Engineer: The target is protein-L-isoaspartate O-methyltransferase from Devosia.

Target sequence: MTDFRQARLSMIDTQLRPAGVTTANVLRAITAVPRERFVLEGREPVSYVDDLQPLEGGRFILSPVHAARMIQLAEISSLDRVLDVGTASGYSSAVLSHMARHVVALEEDASLAATARQHVVELGLDNVEIRDGWLDAVKGESFNVILVQGALDCRPDELIALLEPNGRLVVPVLRSGVANVQVFRQDSGGVMFASEFDATMPRLRTSVPAQEFVF

Starting binder: GRKIETDEEIEEFLESSLTAYKLDKEDLKRLARALGMEEEAKKVEGMSQHEMNRALDKLEEEYERQKRRR

Modelled complex:
């Protein structure tokens, strides 16, 4: 019988901490969330390996290290309103729900969105709202933190526009087959960004119908 | 019944909580009271584990805020 709690704690100690994931609220949130419930049926025993988890329709959950590093970079506090883009089965939103005031999660695939909603109910995540669709679903809103759960192949200008003052956007940007995780910050002097790390991860979207250029 | 009153005791509790599977309601109430947050302590009794996890993060933020002012 697989002891998922022990596997989760081992993953924290042998993968996350050595990768520089040390922030208390991040580690506590990851400890609280049963990643094994979000993976495909039959993959539960490998939920905590150092790899992404495939989902239906070419979708995925980021590896534990990539997910945790991105969340730590966002510097989330209990007052933050967070947009989680491409939440898939809801794992990232569940982790964020333990850290943030409120999580709005976007998912374009209706089947995955329904699955995410089911997980939200089953786990009692009363500060998470799953919305079907893309950025039109949050038009007119703004957020302290935005995370994107997979690589984009264009500049994230539309996402940057959704940031509150002092807001952060953590986004992998795909260039020549390599995803570079970038952090954009909104402050009084404008928008700044930093290139944080390279990672192998799939595109979140295979095309962006409303955009004509890719950088 | 653990004692959570001094900075050292608070920090020991916060460290142990990083890997705790479930939070103990009485410990969380003691932490809130140690920080002078009696109204927050009263709310703990009706909380789910999810709510308690968020409350703990809030209390830790408050502890760090109080410590910086000293």
């Amino acid at each position: 019988m697989t002891d998922f709690r022990q596997a989760r704690l081992s993953m924290i100690d042998t993968q996350l901490r050595p990768a520089g994931v040390t922030t208390a609220n991040v580690l506590r949130a990851i400890t609280a969330v049963p990643r094994e419930r979000f993976v495909l049926e039959g993959r539960e025993p490998v939920s905590y390996v150092d790899d992404l988890q495939p989902l239906e329709g070419g979708r995925f959950i980021l590896s534990p290290v990539h997910a945790a590093r991105m969340i730590q970079l966002a510097e989330i506090s209990s007052l933050d309103r967070v947009l989680d883009v491409g939440t898939a089965s809801g794992y990232s939103s569940a982790v964020l729900s333990h850290m943030a005031r409120h999580v709005v999660a976007l998912e374009e695939d209706a089947s995955l969105a329904a699955t995410a909603r089911q997980h939200v109910v089953e786990l009692g995540l009363d500060n998470v709202e799953i919305r079907d669709g893309w950025l039109d679903a949050v038009k007119g809103e703004s957020f302290n933190v935005i995370l994107v759960q997979g690589a984009l192949d264009c500049r994230p200008d539309e996402l940057i526009a959704l940031l509150e003052p002092n807001g952060r956007l953590v986004v992998p940007v795909l260039r020549s087959g390599v995803a570079n995780v970038q952090v954009f910050r909104q402050d009084s002097g404008g928008v700044m960004f930093a290139s944080e790390f390279d990672a192998t991860m799939p595109r979140l979207r295979t095309s962006v119908p409303a955009q004509e250029f890719v950088f | 019944g653990r004692k959570i009153e001094t900075d050292e005791e608070i920090e020991e509790f916060l460290e142990s909580s990083l890997t705790a599977y479930k939070l103990d309601k009485e410990d969380l109430k003691r932490l809130a009271r140690a920080l002078g947050m009696e109204e927050e302590a009263k709310k703990v009794e009706g909380m789910s584990q999810h709510e308690m996890n968020r409350a703990l993060d809030k209390l830790e933020e408050e502890y760090e805020r109080q410590k910086r002012r000293r």

Analyst: Every structure and binding effect discussed here is computed, not measured.

Engineer: What does K58->I do in the binder's fourth helix?

Analyst: Predicted binding is about the same, so the start remains the running best. Neither design is placed reliably on the target, leaving no contacts to compare.

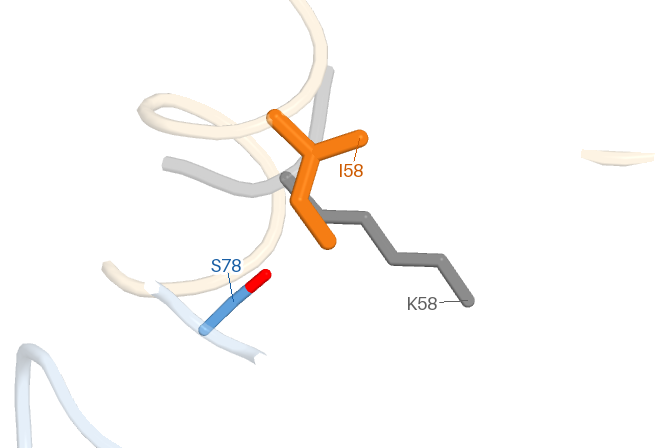
K58->I near target S78, with the old side chain gray, the new one orange and the target residue blue. Each close-up shows one of several predicted models, with close polar atoms joined by dashes; the text counts only contacts that most of the models share.

Engineer: And H50->Y with R54->G, in that helix?

Analyst: The pair is predicted to bind more weakly and is dropped. The binder's position stays uncertain, and neither substitution can be singled out.

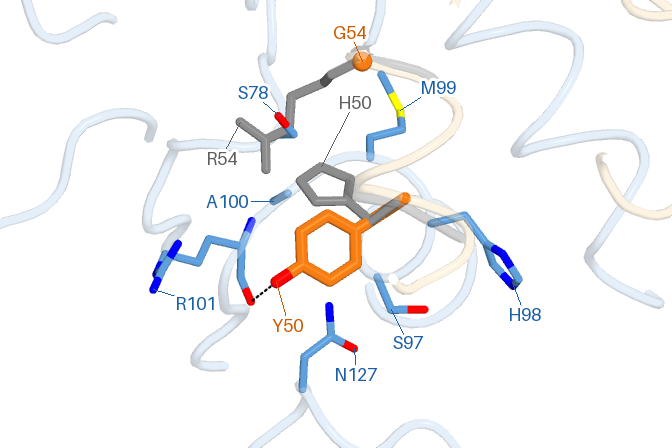
H50->Y and R54->G near target S97, H98 and N127, with the old binder overlaid on the new pose.

Engineer: What about T19->L in the first helix?

Analyst: It is predicted to bind more weakly, so threonine stays. Leucine is larger and lacks the hydroxyl, but no dependable pose shows whether that matters.

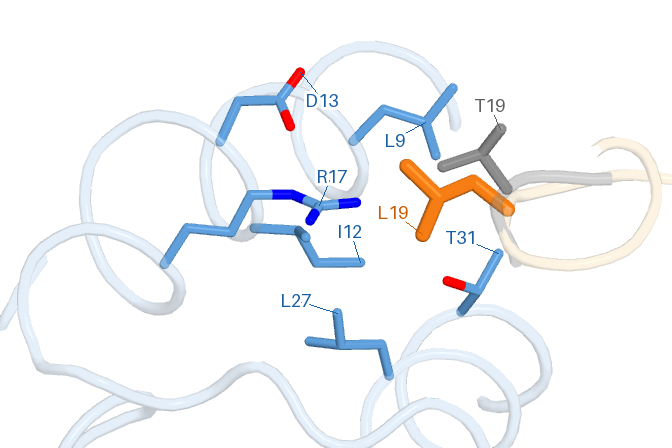
T19->L with target L9, I12 and R17.

Engineer: How does L18->M, in the first helix, fare with R54->A?

Analyst: Weaker binding is predicted, and both are set aside. The placement is too doubtful to explain why.

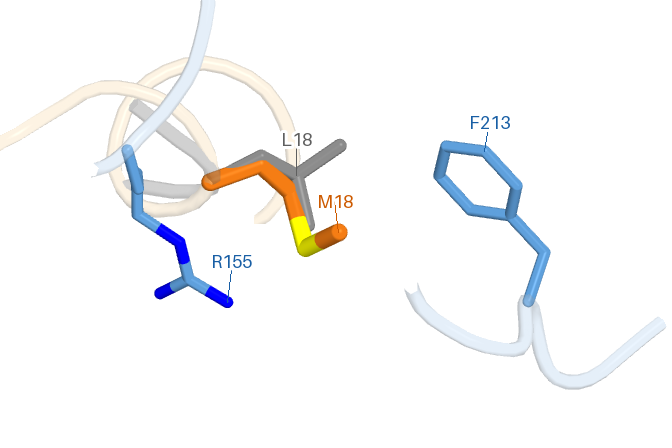
L18->M near target R155 and F213, with the old binder overlaid on the new pose.

Engineer: And T19->W with E60->Q, in the first and fourth helices?

Analyst: This variant is predicted to bind more weakly than the start, which stands. It adds a bulky ring and removes a charge, again without trustworthy contacts.

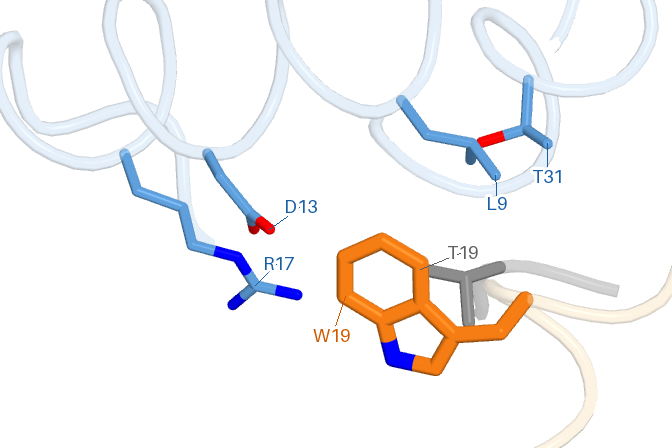
T19->W with target L9, D13, R17 and T31.

Engineer: What happens with D57->N in the fourth helix?

Analyst: It is predicted to bind far more tightly and becomes the running best. The binder now has a credible pose, with N57 resting against target N25 and hydrogen-bonding to target R28 and the backbone of target H98. Unlike aspartate, asparagine can donate hydrogen bonds as well as accept them, which plausibly suits a site offering both an arginine and a backbone carbonyl.

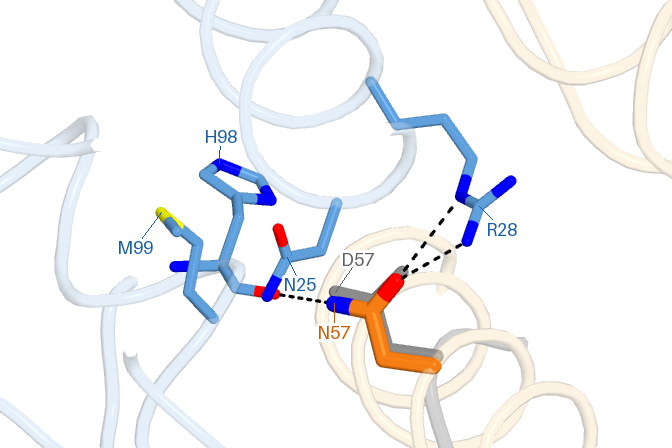
D57->N among target N25, R28, H98 and M99.

Engineer: With N57 in place, what about K58->F?

Analyst: Predicted binding hardly changes, so lysine stays. Lysine only grazes target S78, and phenylalanine merely brushes target S78 and L79, while binder E61 loses its packing against target S77.

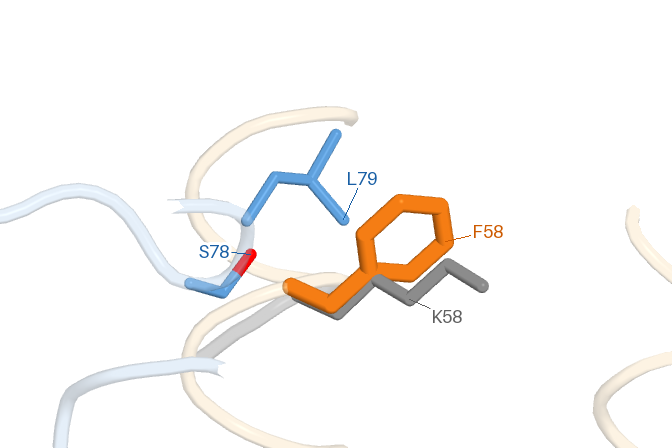
K58->F beside target S78 and L79.

Engineer: How about L18->E?

Analyst: That variant is predicted to bind more weakly and is not kept. Leucine lies against target A24 and R28, with a backbone hydrogen bond to target T31, whereas glutamate finds no lasting partner. Binder S17 and T19 also lose contacts as L14, A20 and Y21 gain others, suggesting that the first helix shifts.

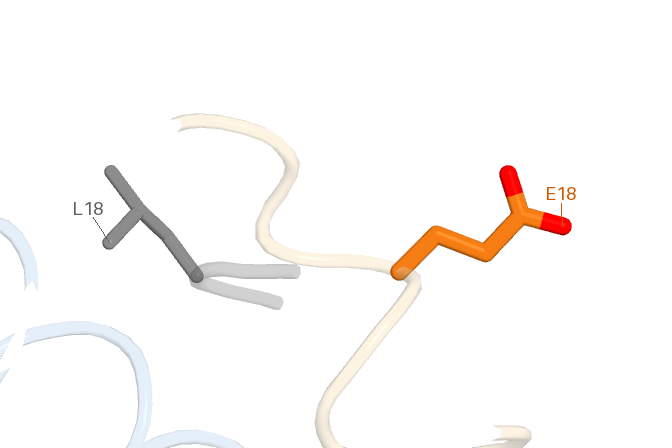
L18->E with the old binder overlaid on the new pose and no target residue close enough to draw.

Engineer: What do L14->W and L56->Y do, in the first and fourth helices?

Analyst: Together they are predicted to bind far more weakly, so both leucines stay. Position 14 loses its faint contact with target R28, position 56 still leans on that arginine, and binder N53 gains packing against target H98. The rings may crowd the area, but these contacts don't explain so large a loss.

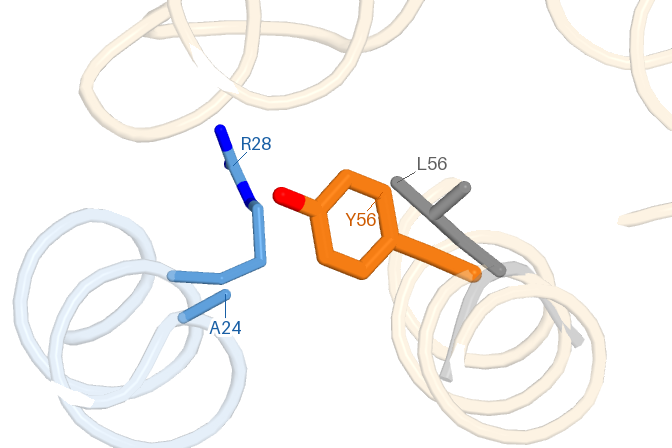
L56->Y beside target A24 and R28.

Engineer: And L18->E combined with the loop substitution Y21->D?

Analyst: This pair is predicted to bind more tightly, and both join the running best. E18 keeps leucine's contacts with target A24 and T31, lies against target L27 instead of R28, and forms a salt bridge with target R17. D21 retains tyrosine's packing against target R5 and adds a salt bridge to it. Pairing acids with arginines probably helps, though E18 alone is unfavorable, so its effect seems to depend on context.

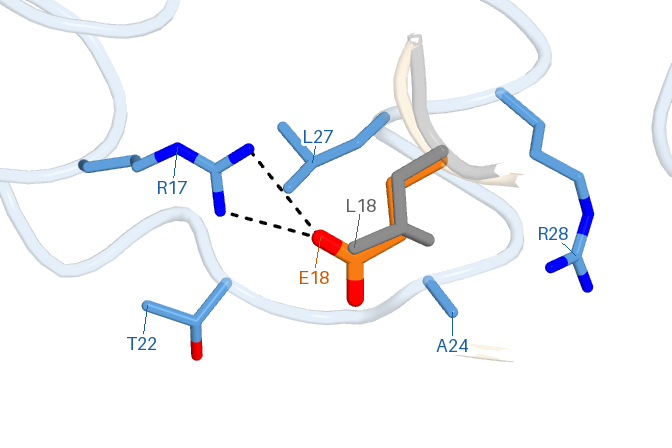
L18->E among target R17, A24, L27 and R28.

Engineer: What about S17->V with T19->V in the first helix?

Analyst: Modelled binding is about level, and neither is kept. Position 17 trades a hydrogen bond to target R28 for a glancing contact. V19 keeps the backbone hydrogen bond to target R5 and the contact with L9, but not I12. Binder E18 also loses its backbone bond to target T31. These losses appear tolerable.

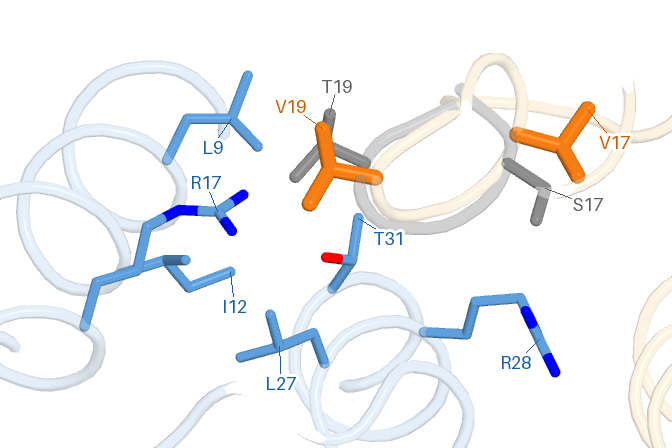
S17->V and T19->V with target L9, I12 and R28.

Engineer: How does E61->T fare in the fourth helix?

Analyst: It is predicted to bind more weakly, so glutamate stays. E61 sits against target loop residues S77 and S78, hydrogen-bonding to the latter's side chain and backbone. Threonine, probably too short, makes no persistent contact. Binder R54 also exchanges its contacts with target D126 and N127 for ones with S97 and M99.

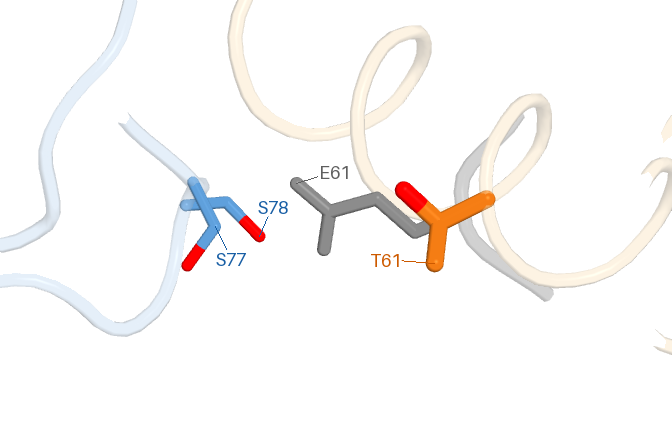
E61->T beside target S77 and S78.

Engineer: And A20->Q, in the loop after the first helix?

Analyst: Predicted binding is essentially unchanged, and alanine stays. Either side chain only skims target R5 and T31.

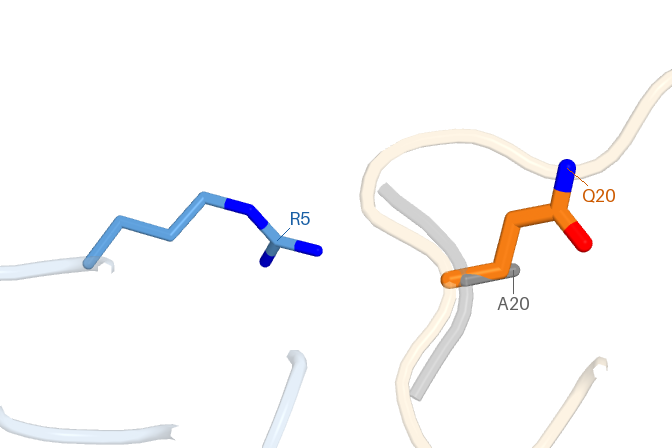
A20->Q near target R5.

Engineer: What does N53->I do in the fourth helix?

Analyst: The variant is predicted to bind more tightly and takes over as the running best. A hydrogen bond to target H98 gives way to packing against it. Binder H50 now hydrogen-bonds to that histidine instead of target S97, binder L14 gains a backbone hydrogen bond to target R28, and binder K58 settles against target S78. Isoleucine may supply nonpolar cover for the histidine while H50 meets its polar needs.

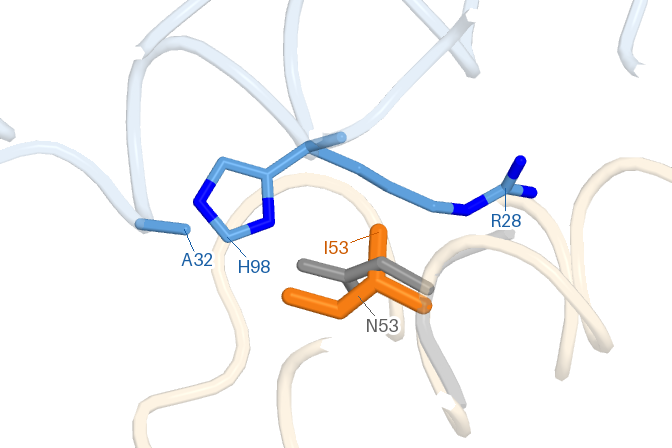
N53->I with target R28, A32 and H98.

Engineer: On that background, what about D21->Y?

Analyst: Binding is predicted to be similar, so aspartate stays. Tyrosine keeps the packing against target R5 without the salt bridge, which therefore seems dispensable in this design.

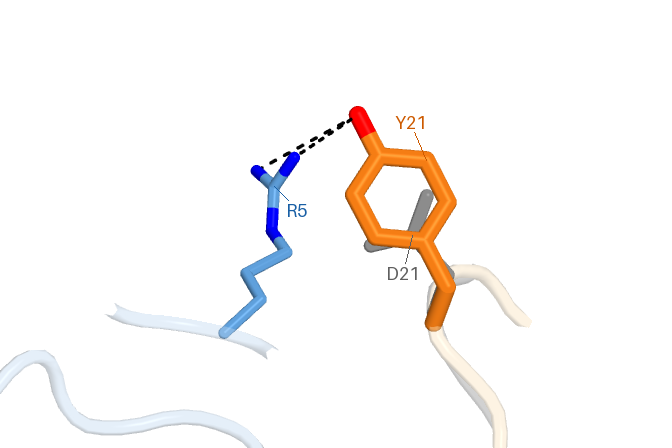
D21->Y beside target R5.

Engineer: And R54->K?

Analyst: Little change in binding is predicted, and arginine is retained. Lysine still lies against target H98 but loses the contact with target N127 and the salt bridge to D126, so neither looks essential.

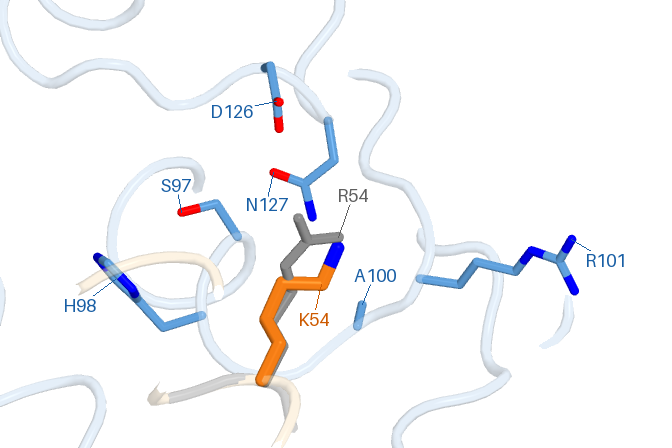
R54->K with target H98, D126 and N127.

Engineer: What happens with K58->G?

Analyst: It is predicted to bind about as tightly, leaving the running best unchanged. Lysine's packing against target S78 dwindles to a trace with glycine, suggesting that it contributes little.

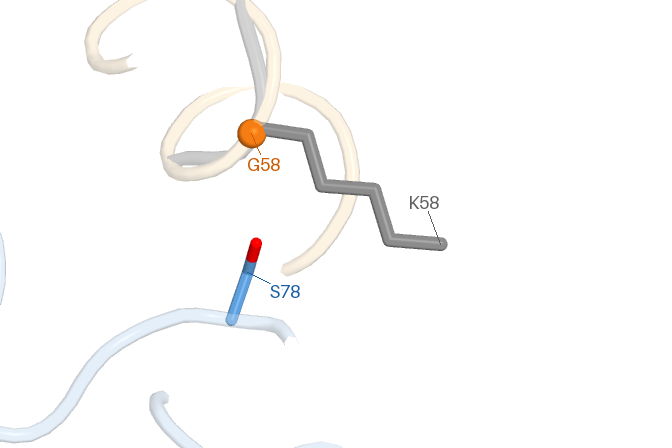
K58->G near target S78.

Engineer: Which design is best overall?

Analyst: The one carrying L18->E, Y21->D, N53->I and D57->N. It is predicted to bind far more tightly than the start, with a confidently modelled interface.

Its sequence: GRKIETDEEIEEFLESSETADKLDKEDLKRLARALGMEEEAKKVEGMSQHEMIRALNKLEEEYERQKRRR

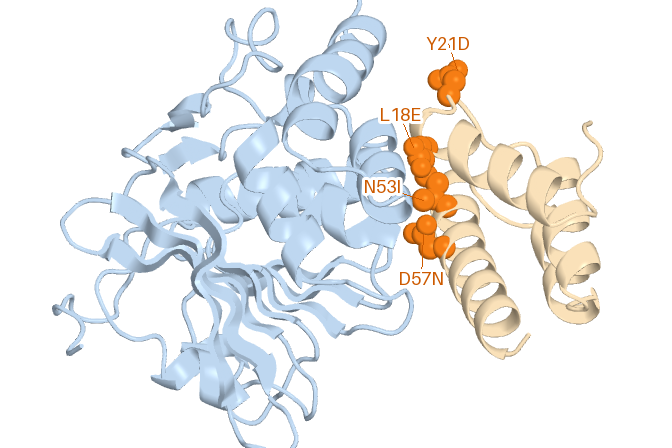
The final complex, with the target pale blue, the binder pale orange and side chains that differ from the start as orange spheres.

Engineer: What does this target want from a binder?

Analyst: The predictions favor an interface built mainly from the binder's first and fourth helices, around target R28 and H98. The clearest preferences are a neutral amide at binder position 57, a branched hydrophobic side chain at 53, and a long hydrogen-bond acceptor such as glutamate at 61. Acids at 18 and 21, facing target R17 and R5, are favored when introduced together, although tyrosine serves about equally at 21 once I53 is present.

Binder L14, L56 and E60 surround target R28, with E60 forming a salt bridge, and binder H50 engages target H98, but no variant isolates their contributions. Positions 20 and 58 tolerate the substitutions tried, 54 accepts lysine, and 17 and 19 accept valines together. The predictions disfavor aspartate at 57, threonine at 61, large aromatics at 14 and 56 together, and glutamate at 18 with neither D21 nor I53 alongside it.